# Fitting an antibody to the helices of KlcA

Let's start with the surface our antibody covers: a helical patch on the *Escherichia coli* antirestriction protein KlcA, where leucines, prolines and methionines lie among charged side chains. The structures and outcomes are all computed, and none has experimental confirmation.

Here is the target: MNTQDQPVTASLVAEAQRLDFLPTYFGPRLMMRGEALVYAWLRRLCERYNGAYWHYYTLSDGGFYLAPDLAERLEIEVDGNGFRGELSADAAGIVATLFALGQLAAEIAGTDAADALIDRYHFLRGFAAGHPEAAAIYRAID

And here is our starting Fv, numbered sequentially along each chain: VH: QVQLVQSGAEVKKPGASVKVSCKAFGYTFTESFMHWVRQAPGQGLEWVGWILPSSGITNYAQKFQGRVTMTRDTSISTAYMELSRLRSDDTAVYYCARMIASQWMLDIWGQGTMVTVSS VL: DIQMTQSPSSVSASVGDRVTIACRASESIIEELNWYQQRPGKAPQLLIYASSTLQSGVPSRFSGSGSGTDFTLTINSLQPEDFATYYCQQAWDSEYTFGGGTKLEIK

This is the structural model for those sequences.
Amino acid sequence: MNTQDQPVTASLVAEAQRLDFLPTYFGPRLMMRGEALVYAWLRRLCERYNGAYWHYYTLSDGGFYLAPDLAERLEIEVDGNGFRGELSADAAGIVATLFALGQLAAEIAGTDAADALIDRYHFLRGFAAGHPEAAAIYRAID
Amino acid sequence: QVQLVQSGAEVKKPGASVKVSCKAFGYTFTESFMHWVRQAPGQGLEWVGWILPSSGITNYAQKFQGRVTMTRDTSISTAYMELSRLRSDDTAVYYCARMIASQWMLDIWGQGTMVTVSS
Amino acid sequence: DIQMTQSPSSVSASVGDRVTIACRASESIIEELNWYQQRPGKAPQLLIYASSTLQSGVPSRFSGSGSGTDFTLTINSLQPEDFATYYCQQAWDSEYTFGGGTKLEIK
């Protein structure tokens, strides 16, 4: 047993707290754009994706992600690194959130807001290492 | 049934402050954003900012940063906008408007509060 | 900031006419564009959101279209109650911006 390790846990954001999620994690200025980028990334990565209700997750270390409420596995294709594989909706959401955070942080590089998004990216990337689909997630994000 | 009711007209001198209230009826106040939008006489709509009543998080237009404060009292379902160091070009009708986060649109508007700034 | 440019600034038309109002964003906002109607002396009212979706209760003679930077509002077969000022508004950046408005007047 690793006495220094505390597993990072994901918590589903309850209905009553959903409105605070986007302004807290993307910040009040970027909240609409951040959410739209997550959705746009899943649409780009998954040809058959046609919209869904999305769950919000907070991580115990300060990370976050969004994931679509879908029961089926999603075929993910990443042009840049050649990844093609099936992921659960939860894992696909993590991949889409990581791509969105990376893109948004790059678009606003050199700002304090970008530094915050970079921290969120690294927290989520670290959480993904303990995910049951970690190997596929890491291959998808290269 | 869903409506926003604003406080009455105000006449102020330059340098003063004004605080406009907006009371929500017919929906759960903490389940949406509240925006403030103003309109000078004969002019278009200008966004002032928003508050999220559930947490008190705010976002102000850069033009108003440092002069505007948005607050709320969730026990009476009321949002407030305070604008300080008033000048004559702050003369406008000030509207509150509800935003539903799933579609990011201003679906219910208050009746407006005229604020006149004159010496 | 995302600047929204409306054209024309005013238009004169008769009852029964078809009118088209344009709105241009300074950068792509995908479909995150709303339209509001403001009758004289009244608060604005939402007409259309997400570029083309009619708000509940809005007559079907109103329609919206566009994506990216170029958007239009169309009113088919104008009615007397449609003579008002129309504003577009982007919902992409949380620093909200409105177009300058288009006043629709009776010819």

Heavy-chain Phe33, Trp50 and Trp104 gather around target Met31, while heavy-chain Ser54 and Ser55 hydrogen-bond to target Asp20. The light chain reaches from target Pro28 to Ala36. We compare each variant with its parent, the best design so far.

## The heavy-chain loops

We begin with heavy-chain Ser55→Asn and Thr58→Glu plus light-chain Ala91→Ser. Their predicted effect is to weaken binding greatly. In the parent, Ser55 bonds to target Asp20, while the other two graze target Pro28 and Met32. The variant cannot be placed reliably, so contacts cannot tell us which mutation is responsible.

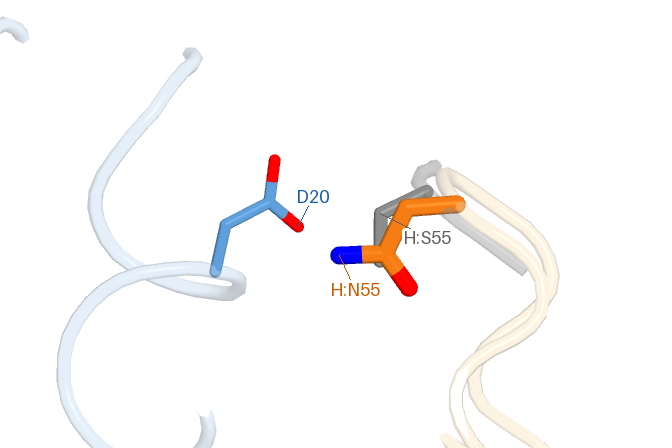
Heavy-chain Ser55→Asn beside target Asp20, with the old side chain gray, the new one orange and the target's residues blue. Only one of the repeated predictions is pictured each time, with dashes for its possible hydrogen bonds; the text follows the consensus of the predictions, so the two can differ.

We would expect heavy-chain Trp104→Arg to bind more weakly than the parent. This CDR-H3 tryptophan covers target Leu22, Met31 and Met32 and hydrogen-bonds to Glu35. Arginine keeps only Met32, and light-chain Trp92 lets go of target Arg33 and Ala36. The lost packing probably explains the drop.

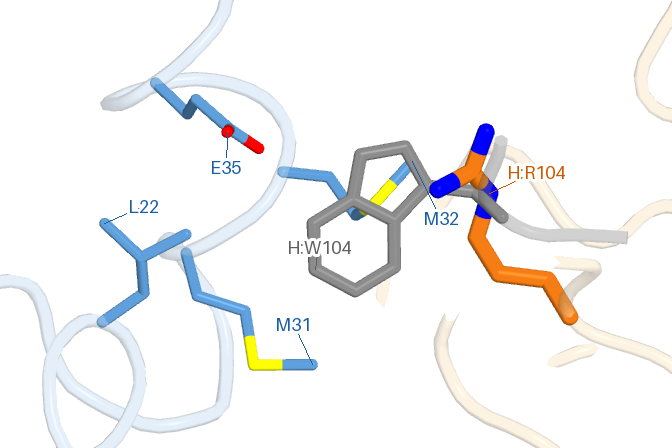
Heavy-chain Trp104→Arg with target Leu22, Met31, Met32 and Glu35.

Heavy-chain Ser32→His is predicted to come out about level with the parent. Either side chain only brushes target Leu19 from CDR-H1, so the ring apparently has little to work with. We stay with the starting design.

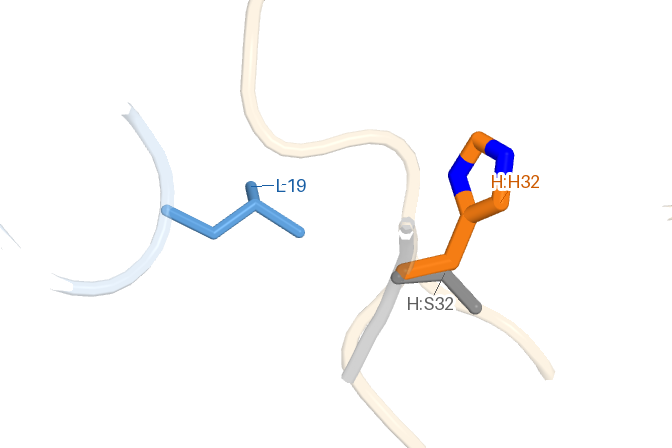
Heavy-chain Ser32→His beside target Leu19.

## Around target Leu19 and Ala36

Now take heavy-chain Ala101→His with light-chain Glu32→Tyr and Trp92→Phe. What they do to predicted binding is strengthen it. Histidine rests against target Leu19, which alanine hardly reaches. Tyrosine covers target Ala36, where glutamate has no lasting contact. Phenylalanine keeps tryptophan's packing against target Arg33 and Ala36 and adds a backbone-to-backbone hydrogen bond with Arg33.

Rings covering nonpolar surface at both ends of the patch plausibly help, though we cannot divide the credit. This variant becomes the parent.

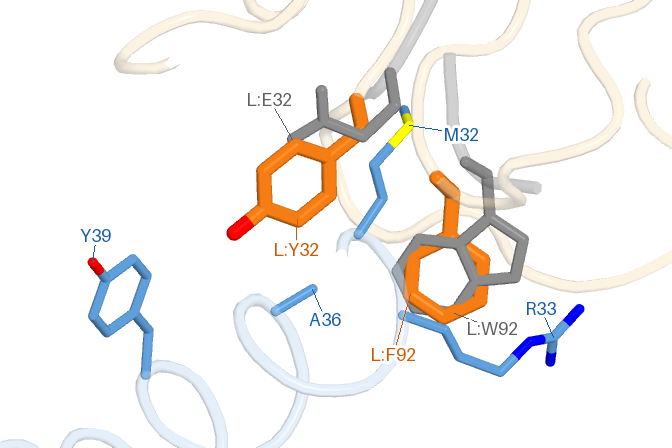
Light-chain Trp92→Phe and Glu32→Tyr with target Met32, Arg33, Ala36 and Tyr39.

With heavy-chain Glu31→Met and light-chain Tyr32→Trp and Ser94→Asp, we would expect binding about as tight as the parent's. Aspartate trades serine's hydrogen bonds to the target backbone at Pro28 and Arg29 for bonds at Met31, Met32 and Arg33. Tryptophan, however, only skims target Ala36, and methionine stays peripheral. Gains and losses may cancel, and we keep the parent.

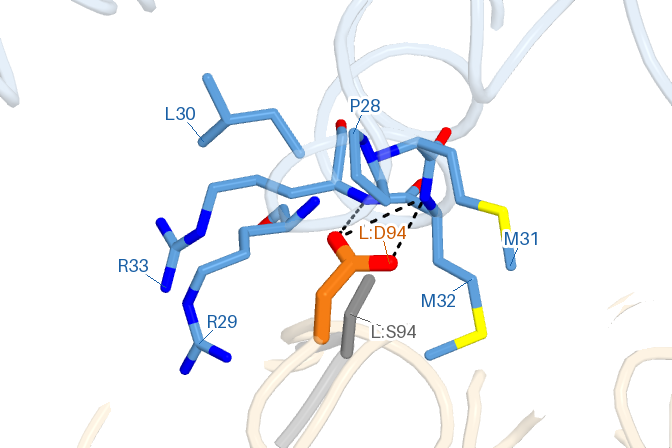
Light-chain Ser94→Asp along target Pro28 through Arg33.

Heavy-chain Ser54→Tyr and His101→Leu with light-chain Ile30→Tyr are predicted to finish far behind the parent. Leucine meets target Arg18, Leu19 and Tyr56, and the light-chain tyrosine reaches target Leu37 and Ala40. But CDR-H2 loses its Ser54 hydrogen bond to target Asp20, and heavy-chain Ile57 leaves target Pro23 and Pro28. The new packing seems unable to compensate for disturbing that loop.

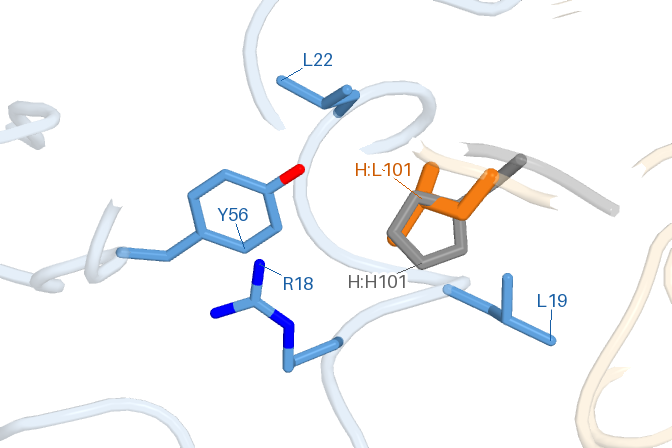
Heavy-chain His101→Leu among target Arg18, Leu19, Leu22 and Tyr56.

Heavy-chain Glu31→Ser leaves modelled binding essentially as it is. Both residues sit at the fringe of target Leu19, which suggests that the charge here contributes little.

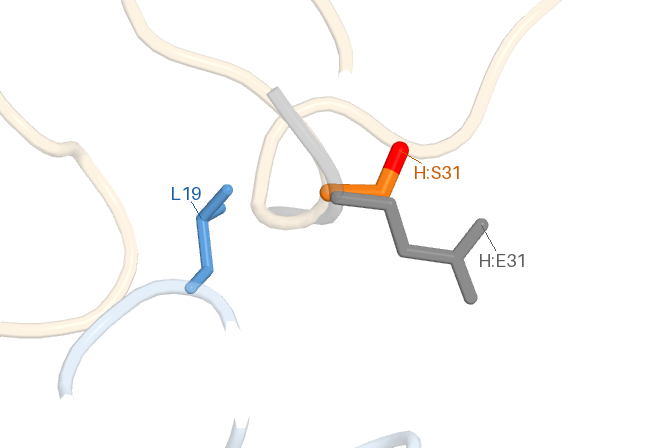
Heavy-chain Glu31→Ser near target Leu19.

## CDR-H2 and CDR-H3

Combine heavy-chain Leu52→Tyr, His101→Gln and Trp104→Met, and we would expect far weaker binding. The parent's side chains together cover target Leu19, Asp20, Leu22, Met31 and Met32, so much of the interface changes at once. No dependable binding arrangement emerges, and we cannot single out a cause.

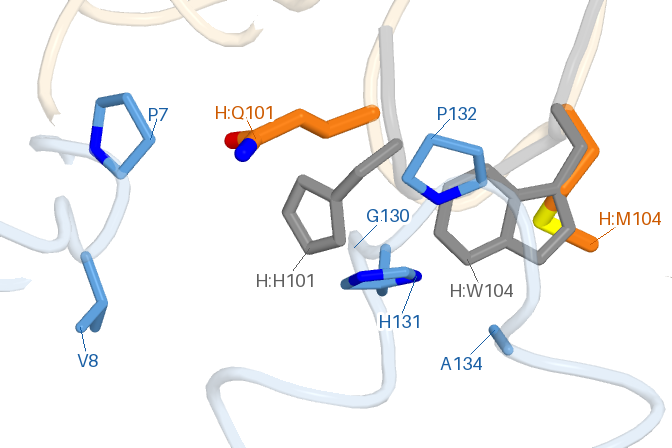
Heavy-chain Trp104→Met and His101→Gln, with the parent laid onto the new pose near target Pro7, Val8, His131 and Pro132.

Heavy-chain Thr58→Phe should, by prediction, come out level with the parent. Like threonine, the ring scarcely reaches target Pro28. Some contacts elsewhere drop away, including heavy-chain Asn59's hydrogen bond to target Arg29, at no evident cost.

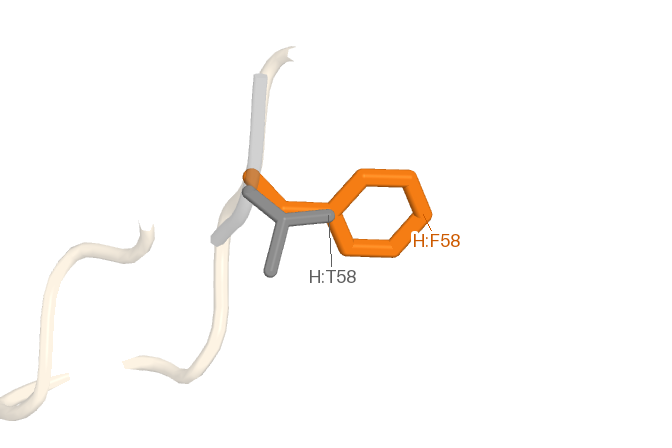
Heavy-chain Thr58→Phe, with no target residue close enough to draw.

Heavy-chain Leu52→His, Ile57→Val and His101→Phe together weaken computed binding. The new histidine hydrogen-bonds to target Asp20 and the Leu19 backbone, and phenylalanine lies against target Leu19, Leu22 and Tyr56. Yet heavy-chain Ser54 and Ser55 both release Asp20, and the shorter valine gives up packing against target Pro23 and Pro28. Those losses may outweigh the additions.

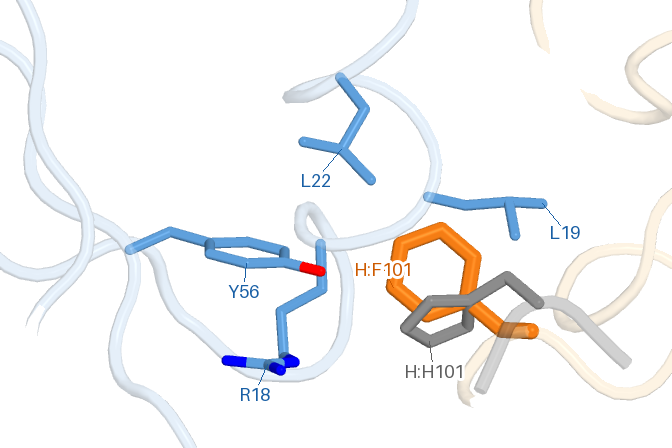
Heavy-chain His101→Phe among target Arg18, Leu19, Leu22 and Tyr56.

Now we put heavy-chain Trp104→Arg into the current parent. We would expect this variant to bind more tightly. Arginine gives up target Leu22 and Met31, but keeps Met32, hydrogen-bonds to its backbone and forms a salt bridge with Glu35. Heavy-chain His101 shifts from target Leu19 to Leu22 and Met32, and heavy-chain Met99 also meets Met32.

Remember that this same mutation loses ground in the starting design. The three mutations adopted since then apparently let arginine pair its charge while neighbors cover the nonpolar surface. We carry it forward.

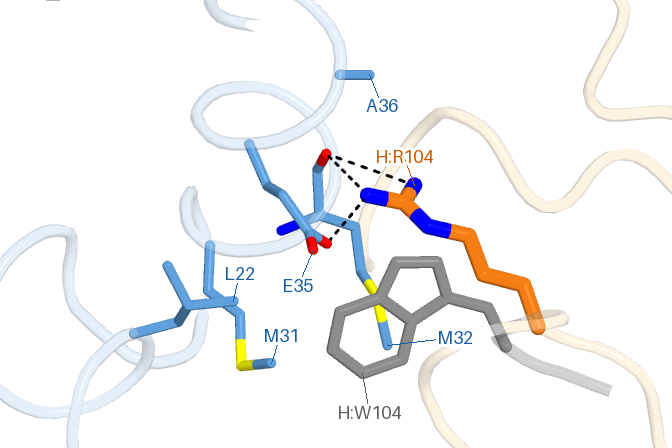
Heavy-chain Trp104→Arg with target Leu22, Met31, Met32, Glu35 and Ala36.

## CDR-H1 and the light-chain loops

Heavy-chain Glu31→Ser and Ser32→His with light-chain Glu95→Asp are predicted to run even with the parent. Both heavy-chain positions still only graze target Leu19. Aspartate preserves glutamate's salt bridge to target Arg29, so the chemistry changes little.

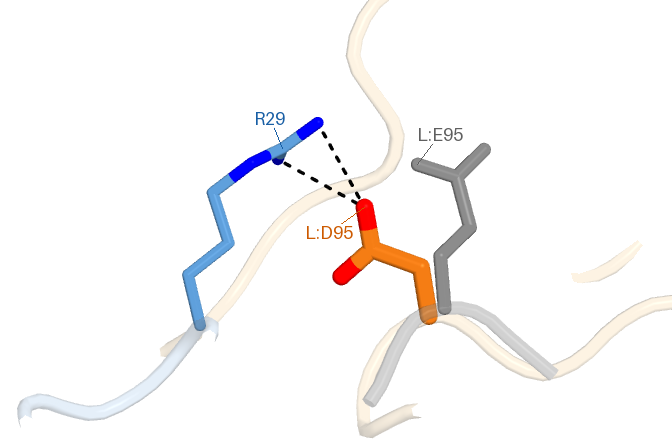
Light-chain Glu95→Asp beside target Arg29.

Heavy-chain Met34→Ile leaves predicted binding about where it is. Neither side chain makes a sustained contact with the target, and the parent stays.

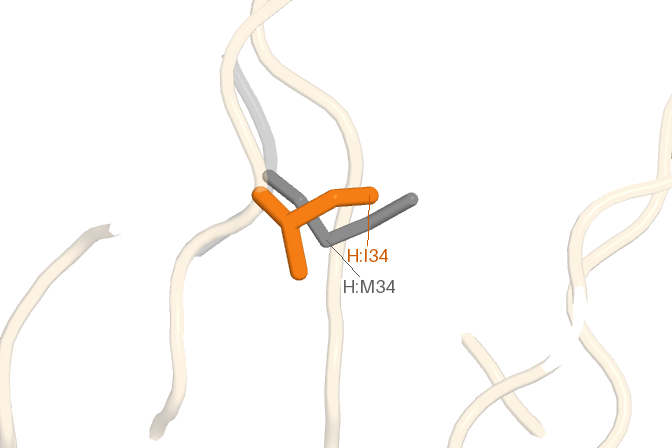
Heavy-chain Met34→Ile, with no target residue near enough to show.

With light-chain Ile30→Leu, Glu95→Asp and Tyr96→Leu, we would expect slightly tighter binding. Position 30 remains at the edge of target Ala36 and Ala40, and position 96 at the edge of target Met32. Aspartate adds packing to the salt bridge with target Arg29, but we have just seen it in a neutral combination, so the contacts don't fully explain this small gain. All three go forward.

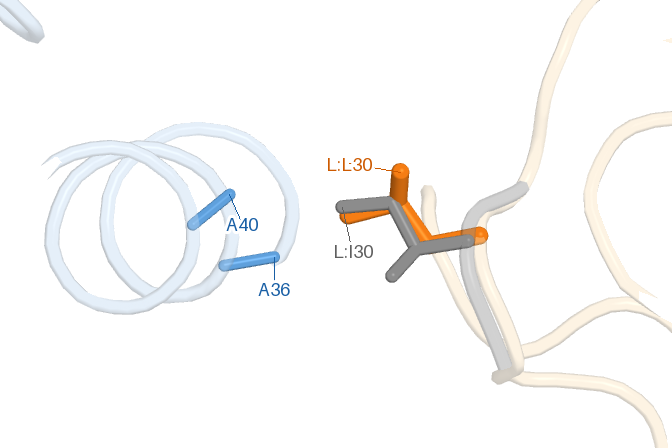
Light-chain Ile30→Leu near target Ala36 and Ala40.

## The rim and target Met32

Heavy-chain Ile57→Val with light-chain Leu30→Asp and Gln55→His is predicted to tie with the parent. Valine keeps target Pro28 but loses Pro23, while aspartate finds a salt bridge with target Arg43. Light-chain position 55 has no regular contact either way. The new charge pair may offset the lost packing.

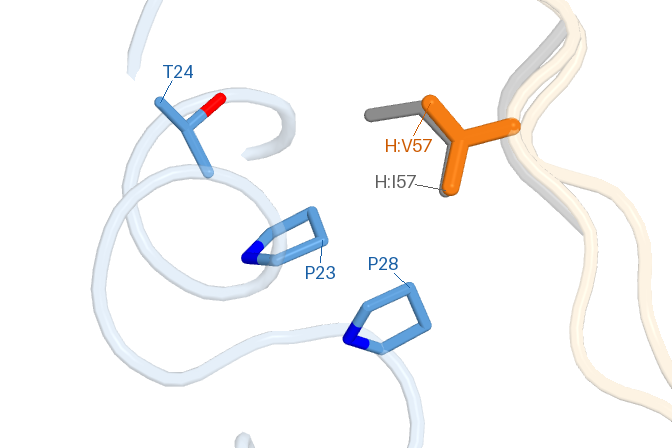
Heavy-chain Ile57→Val with target Pro23, Thr24 and Pro28.

Heavy-chain Met99→Phe with light-chain Ser52→Asp and Asp95→Glu makes little difference to computed binding. Phenylalanine takes over methionine's nonpolar contact with target Met32, and light-chain position 52 stays outside the interface. Glutamate loses hold of target Arg29, suggesting that this salt bridge is dispensable in this combination.

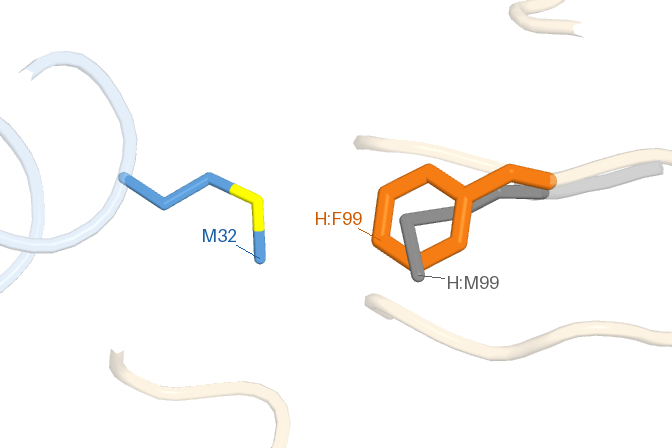
Heavy-chain Met99→Phe beside target Met32.

For the reversal, heavy-chain Arg104→Trp, we would expect slightly weaker binding than the parent's. Tryptophan regains target Leu22 and Met31, but loses the bond to the Met32 backbone and replaces the Glu35 salt bridge with a hydrogen bond. The recovered packing may be why the cost is small. We keep arginine.

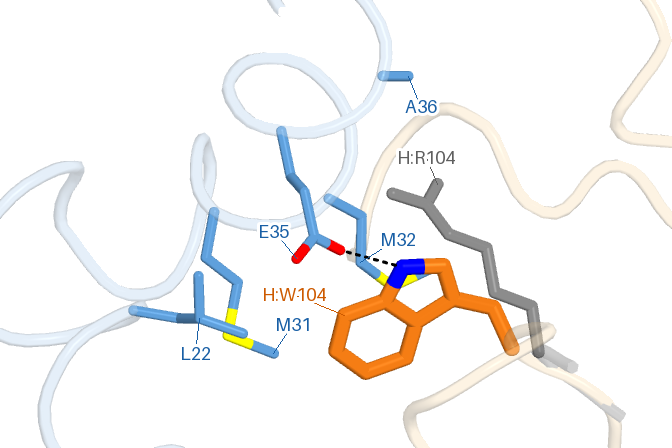
Heavy-chain Arg104→Trp with target Leu22, Met31, Met32, Glu35 and Ala36.

## The interface as a whole

Our best design carries heavy-chain Ala101→His and Trp104→Arg with light-chain Ile30→Leu, Glu32→Tyr, Trp92→Phe, Glu95→Asp and Tyr96→Leu. It is predicted to bind far better than the start.

Here is its sequence: VH: QVQLVQSGAEVKKPGASVKVSCKAFGYTFTESFMHWVRQAPGQGLEWVGWILPSSGITNYAQKFQGRVTMTRDTSISTAYMELSRLRSDDTAVYYCARMIHSQRMLDIWGQGTMVTVSS VL: DIQMTQSPSSVSASVGDRVTIACRASESILEYLNWYQQRPGKAPQLLIYASSTLQSGVPSRFSGSGSGTDFTLTINSLQPEDFATYYCQQAFDSDLTFGGGTKLEIK

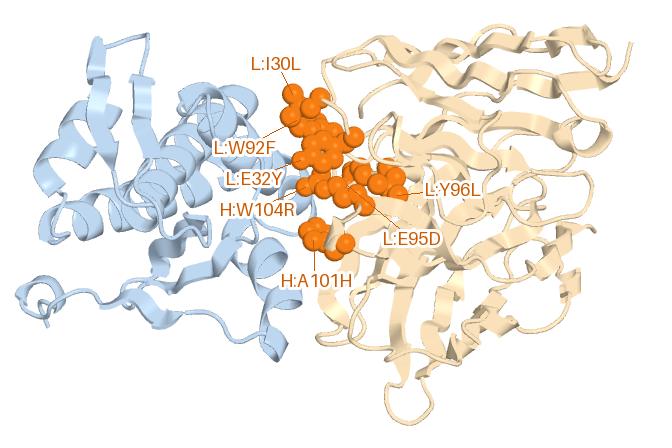
The final complex, with the target pale blue, the binder pale orange and side chains that differ from the start as orange spheres.

So what does KlcA want? The predictions favor aromatic cover over target Met31, from heavy-chain Phe33 and Trp50. They favor heavy-chain Arg104 against target Glu35, in the company of heavy-chain His101 and light-chain Tyr32 and Phe92, whose two light-chain rings cover target Ala36. In the favored design, light-chain Ser94 bonds to the target backbone, and acids face the target's arginines: light-chain Glu27 and Asp93 at Arg33, and the less essential Asp95 at Arg29.

Around target Asp20, the predictions favor heavy-chain Leu52 and the small hydroxyl side chains of Ser54 and Ser55. Every variant that replaces one of these falls behind, although always alongside other mutations. They therefore caution against crowding that loop, and against removing the central tryptophan unless its replacement and neighbors can make up for the lost contacts.